Editing a nanobody against RimP

The site on the ribosome maturation factor RimP (Bacteroidota/Chlorobiota group) posed a problem of mixed chemistry. Along a helix and a neighboring strand, nonpolar side chains lay among serines, lysines and acidic residues, so a binder had to cover greasy patches without burying polar groups unpaired. All structures and outcomes here were predicted computationally, and none was tested by experiment.

Target sequence: MNPTQQHLADRVSGLTEEVIVGTDYFLVDVEVRGHKGTRVVEVYIDSEEEVGHDDLALISKEIGFLLDVEDVVDGSYKLELSSPGIKRPLTMPAQYRKNVGRTLRVRFESDGDEEIVVGDLTDADDEEIELELPSAERLQLPYTTITQARIELPW

Starting nanobody: QLQLQESGPGLVKPSETLSLTCTVSGGSVSADNVIWSWIRQPPGKGLEWIGHIDDNGNTDYNPSLENRVTISVDTSKNQFSLKLSSVTAADTAVYYCARLEFDYEEFGVTYYRGQGTLVTVSS

Computed backbone of the complex, before any changes:
């Protein structure tokens, strides 16, 4: 994203957090594309529970209202609100907690080197995850060391 | 590209009915899994949701306005409309139409909003 798009994304992120405070939802990402008069604002939220269409509709409406009040986006624009699909990387502790019991492919930094492991996610808290590797070794990875994590799919 | 355009009189006299139309282009007002909404912002105040109509024709209105509001769809003109009866100066606002669209394959929601039109209620 260019600096203007990044600034808008940051503004939308703050407003989204205000809308979802006190709910079971958490903000995963905000992306802005296009230019004045054709902006598309993409907001990704998720929940440790099931994501419902009625909830997304209400949250989208409230985000749209705040964007209007704050005059964030000039002219006509499109707001897309969705939850991440199984193929998007995990980025939030709650996403890891939601996927305990699944096999992950995790890229992380160790001693200045980047490593990739595939293992079963056995635990996740607010600071780190625990993987069980095929060797039966248990590996604890702080989120601060993880550069990418995604669900390992058989296809 | 789907676009929404509000139209109607910019000036309405007190006690009369405010009537606005939202013209939909680049898409259909008859689309499945959509909600069509009207929203307004009085000068210097926050936004107020007026109400909506879904793709089955079910309406839901802001309780503070529900006795005065009618939202309807005209499929032949690809439009939906707002009628607000018995207006007063408090109904002066920028009025927006909006579309909320559900993408059941991606489990997503898309929100479109028009540019808005100012309606002044004055003698």

Numbering is sequential along each chain and follows no antibody scheme. The starting nanobody could not be placed on RimP with confidence.

Step 1 made the edits T110->K + Y111->L in the binder's CDR3 loop and scored below the start. It added a positive charge and removed an aromatic ring, but neither design had a reliable pose from which to explain the result.

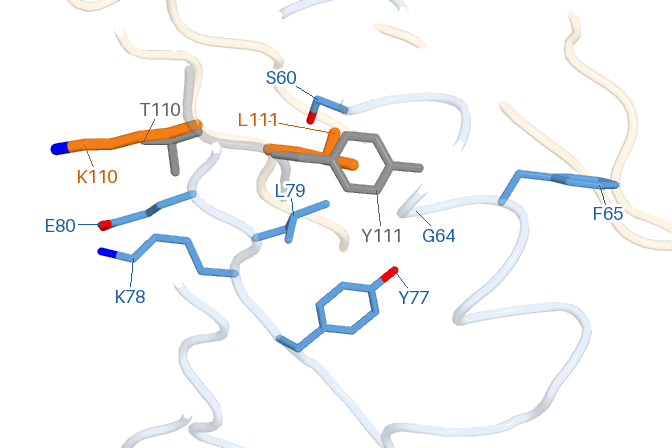
T110->K + Y111->L near target Y77, K78, L79 and E80, with old side chains gray, new ones orange and target residues blue. The close-ups each come from a single predicted structure, whose polar contacts are dashed; the text goes by what most predictions agree on, which may be fewer bonds.

Step 2, L100->V + V109->D in CDR3, was predicted to be deleterious relative to the start. One aliphatic side chain shrank and another became an acid. The placement stayed uncertain, so no contact could be blamed.

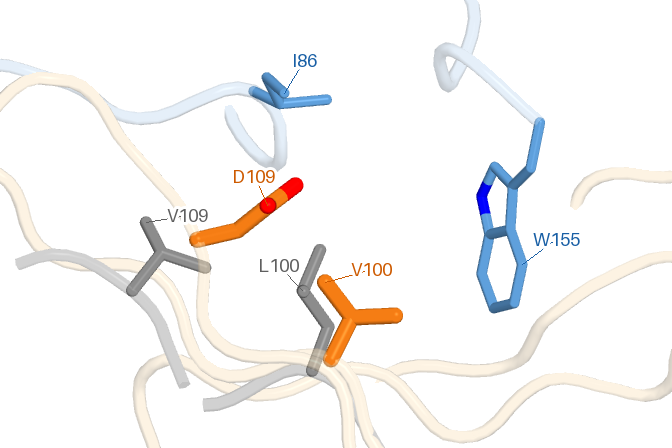
L100->V + V109->D with target I86 and W155, the old binder laid onto the new pose.

In step 3, F107->W + Y112->E scored below the start. A larger ring and a new carboxylate in CDR3 left the binding mode unresolved, and the starting sequence was retained.

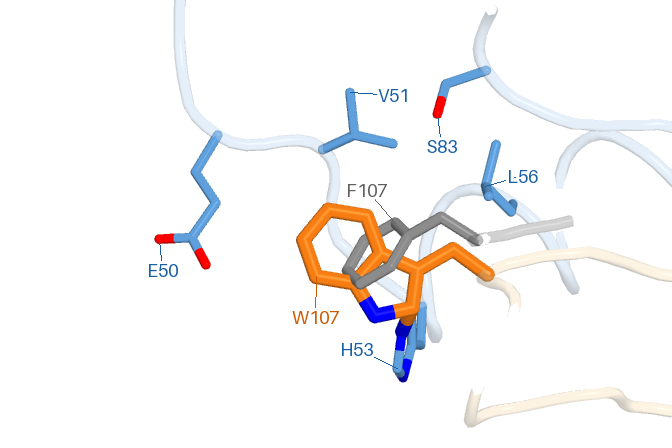
F107->W beside target V51, H53, L56 and S83.

Step 4 tried L100->Y + F107->Y, which was predicted to stabilize the complex and became the best design so far. A confident pose emerged, with binder Y100 against K61 of the target helix. Binder Y107 rested on target V51 and H53 and made a backbone hydrogen bond to S83 in the strand. Tyrosine offers a broad ring with a polar tip, plausibly a good match for a lysine's hydrocarbon stem or a histidine, but neither edit could be credited alone.

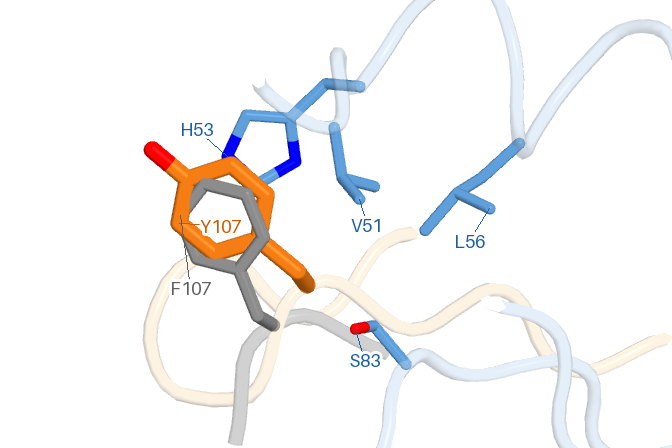
F107->Y among target V51, H53, L56 and S83.

Step 5, Y111->W, was predicted to destabilize this new complex. Binder Y111 had bridged helix and strand, touching target G64, Y77 and L79, hydrogen bonding to D68 and pairing its backbone with L79. With tryptophan the pose became uncertain, which suggested that a bigger ring could not replace tyrosine's shape and hydroxyl.

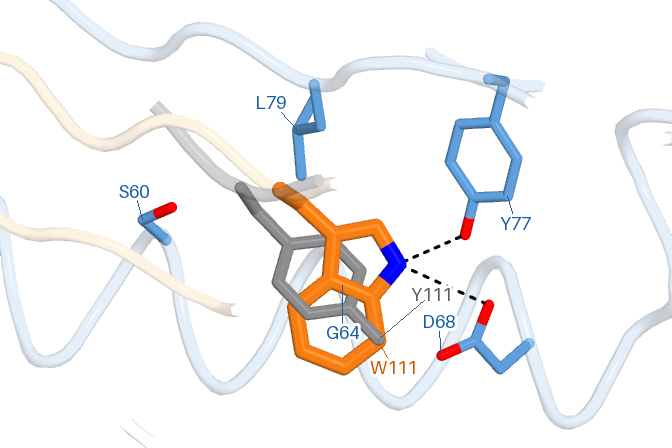
Y111->W with target G64, D68, Y77 and L79.

Step 6 combined D103->F + Y107->F and scored below the step 4 design. In CDR3, D103 had only grazed target H53, while Y107 had lain against V51 and H53. Both edits removed polar groups near that histidine, but with no dependable pose left, their effects could not be separated.

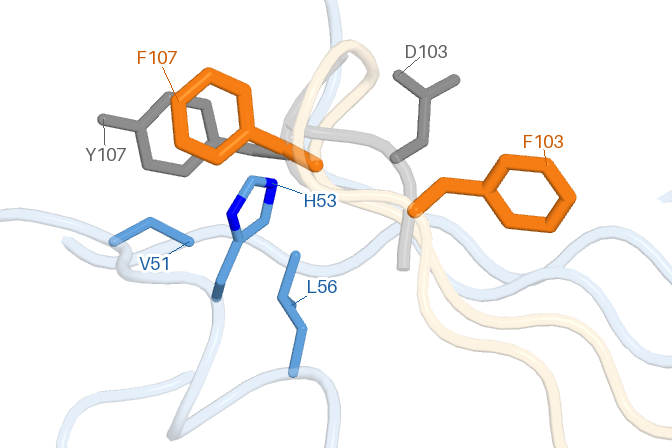
D103->F + Y107->F near target V51, H53 and L56.

The edit in step 7, Y100->S, was predicted to be deleterious. The binder lost its well-defined placement, perhaps because serine was too short to lie along target K61 as the ring had.

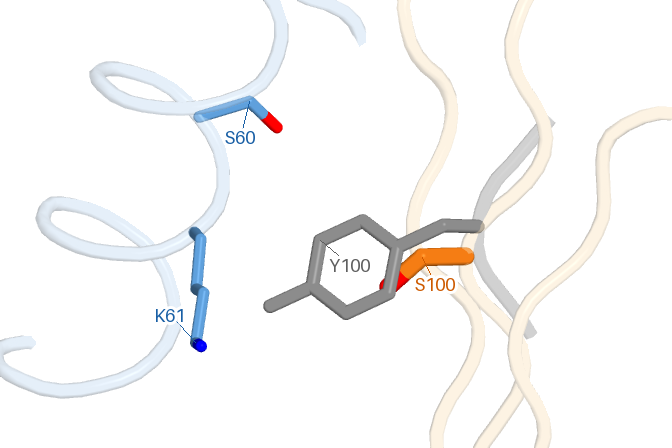
Y100->S next to target S60 and K61.

Step 8, Y100->H + Y111->W, scored below the best design so far. It replaced the rings that had met target K61 and D68, and no trustworthy pose remained. Since the tryptophan had been unfavorable alone, this said little about histidine.

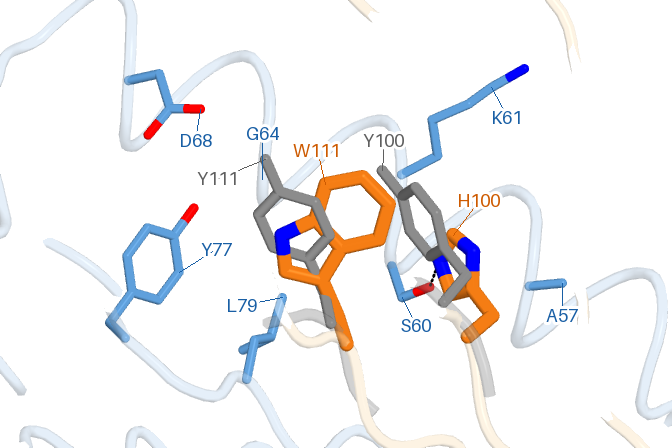
Y100->H + Y111->W with target K61, G64, D68, Y77 and L79.

For step 9, Y104->F + G108->D in CDR3 was predicted to be neutral and was not carried forward. Binder F104 still leaned on target H53 and gained a backbone hydrogen bond to it. Where binder G108 had merely brushed target L56, L81 and S82, the aspartate packed against S82 and hydrogen bonded to it. Meanwhile, binder framework residue R113 stopped packing against target D68, possibly offsetting those gains.

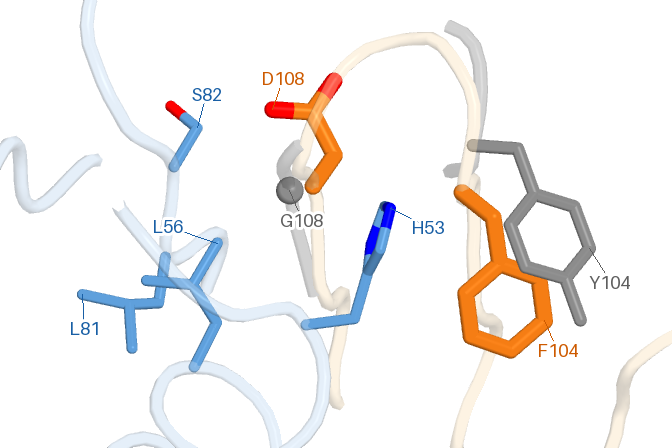
Y104->F + G108->D near target H53, L56, L81 and S82.

Step 10 paired W36->N + Y104->F, scored above the step 4 design and became the best design so far. Binder F104 again added a backbone hydrogen bond to its contact with target H53. Position 36, in CDR1, had no consistent contact with RimP before or after, so any contribution from it was presumably indirect. Neither edit was tested alone, and both were kept.

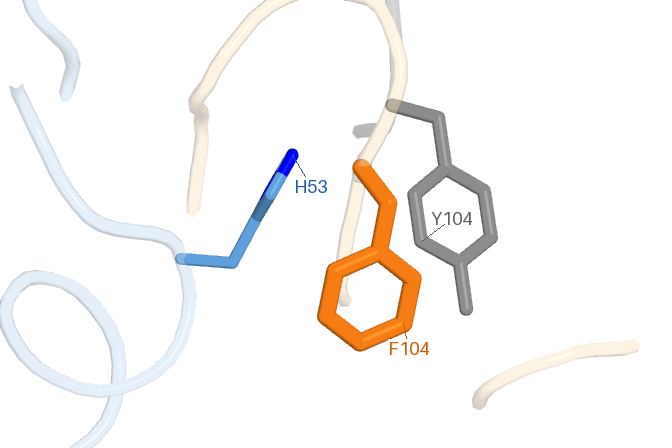
Y104->F beside target H53.

In step 11, T110->R + Y111->L was predicted to destabilize the complex severely. Binder T110 had sat against K78 and E80 on the target strand, and the variant could no longer be placed reliably. Leucine lacked the hydroxyl that Y111 could offer target D68, a likely cost, although a long, positive arginine beside K78 may also have hurt.

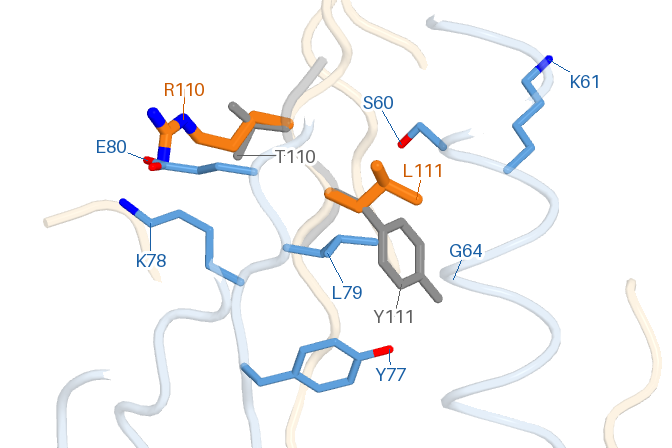
T110->R + Y111->L near target Y77, K78, L79 and E80, the variant laid onto the earlier design's pose.

Step 12, D103->E + V109->I, scored far below the step 10 design. Each side chain grew by just one carbon, yet confidence in the pose was lost. Binder V109 had fitted against L56, A57 and S60 of the target helix while pairing its backbone with L81, so extra bulk may have pried that pairing apart. Binder D103 had hardly reached target H53, but its edit could not be ruled out as the cause.

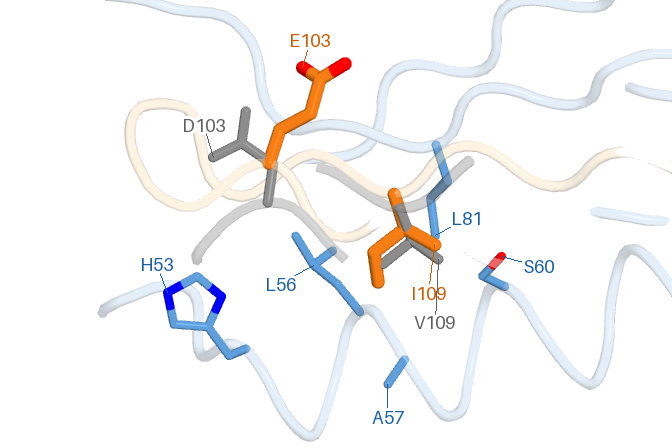
D103->E + V109->I with target H53, L56, A57, S60 and L81.

Step 13 introduced Y107->F + G108->P and scored about level with the step 10 design, which stayed in place. The binder's ring at 107 kept target H53 but traded V51 for L56 and S82, and the proline met target E80. Binder F104 lost its hydrogen bond to H53, and T110 its contact with E80. The gains and losses appeared to cancel.

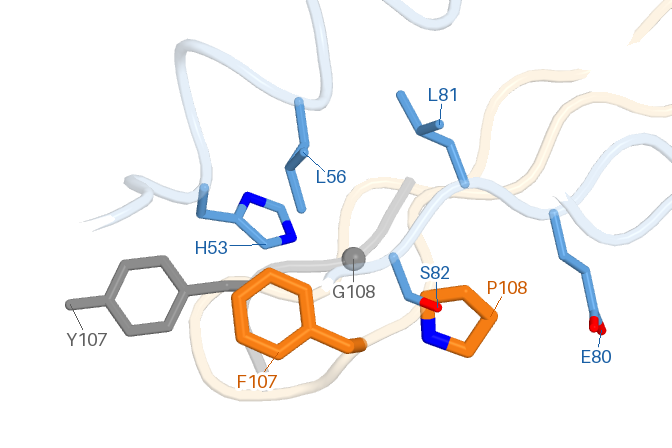
Y107->F + G108->P with target H53, L56, E80 and S82, the old binder laid onto the new pose.

Step 14, G108->T, was predicted to be strongly beneficial and became the best design so far. In place of glycine's glancing contacts, threonine packed against target E80 and hydrogen bonded to S82, although binder T110 let go of E80. Aspartate had supplied the bond to S82 and proline the contact with E80, each in a neutral pair of edits. Threonine may have gained by doing both without adding charge, and its branched side chain also tends to favor the extended backbone needed for strand pairing.

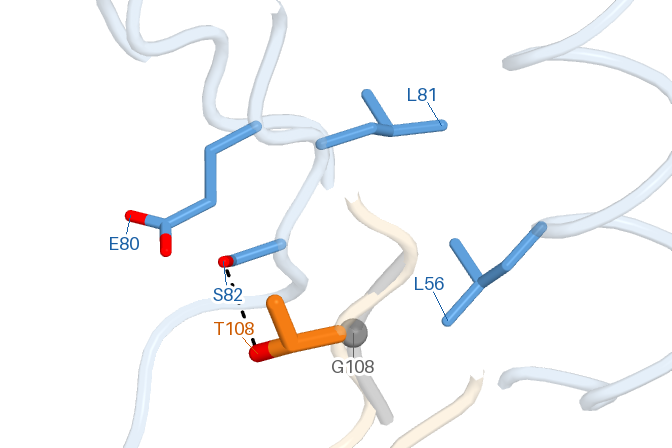
G108->T beside target L56, E80, L81 and S82.

With Y100->W + Y111->W, step 15 scored far below the step 14 design. The pose held, and binder W100 touched target S60 as well as K61. Binder W111 kept target Y77 and L79 but lost G64 and D68, including the hydrogen bond to the acid, in keeping with the earlier poor result for that edit alone. New packing of binder V109, T110 and R113 against target A57, E80 and D68, respectively, did not compensate.

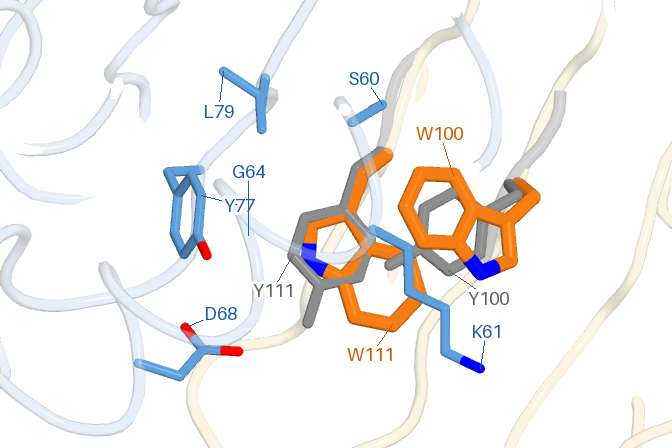
Y100->W + Y111->W among target S60, K61, G64, D68, Y77 and L79.

Step 16, Y100->L + Y107->F, was predicted to be deleterious and was dropped. It undid step 4, though this time a confident pose persisted. Binder L100 still reached target K61, and V109 picked up A57. Binder F107 retained target V51, L56 and the backbone bond to S83 but lost H53. That loss was only a tentative explanation, since phenylalanine had reached H53 in step 13 and position 100 changed too.

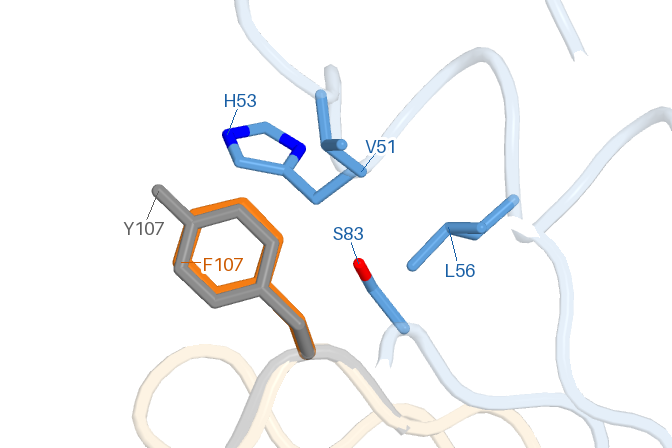
Y107->F near target V51, H53, L56 and S83.

The best design overall came from step 14 and carried W36->N + L100->Y + Y104->F + F107->Y + G108->T. It scored far above the start and had a confidently predicted interface.

Final nanobody: QLQLQESGPGLVKPSETLSLTCTVSGGSVSADNVINSWIRQPPGKGLEWIGHIDDNGNTDYNPSLENRVTISVDTSKNQFSLKLSSVTAADTAVYYCARYEFDFEEYTVTYYRGQGTLVTVSS

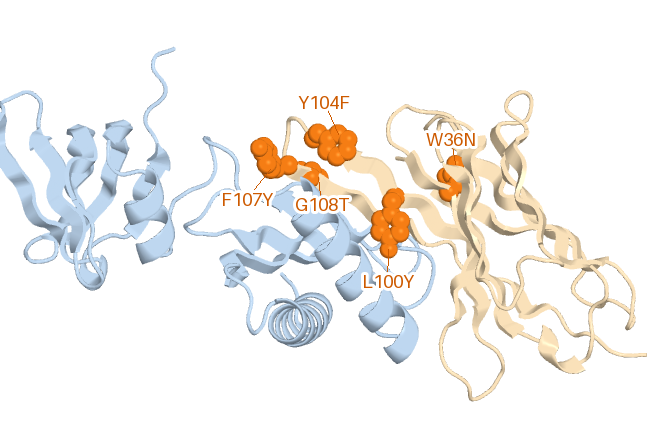
The whole final complex, with RimP pale blue, the nanobody pale orange and side chains that differ from the start as orange spheres.

The predictions favored a CDR3 that ran along RimP's strand, with binder Y107, V109, Y111 and the adjoining framework R113 pairing their backbones with target S83, L81, L79 and Y77. Aromatic binder side chains covered the helix: Y100 on K61, F102 on A57, and F104 and Y107 on H53. Binder T110 and Y112 lay against target K78. From the framework, L47 covered target F65, D68 and V69, and R113 formed a salt bridge with D68.

The clearest predicted preferences in the binder were for a small, uncharged hydrogen-bonding threonine at 108, tyrosine at 111 to reach target D68, and tyrosine over serine at 100. Paired edits gave weaker support for a compact valine at 109 and tyrosine at 107. The predictions argued against swapping Y111 for tryptophan or leucine and, less directly, against added bulk or charge at 109 and long basic side chains at 110.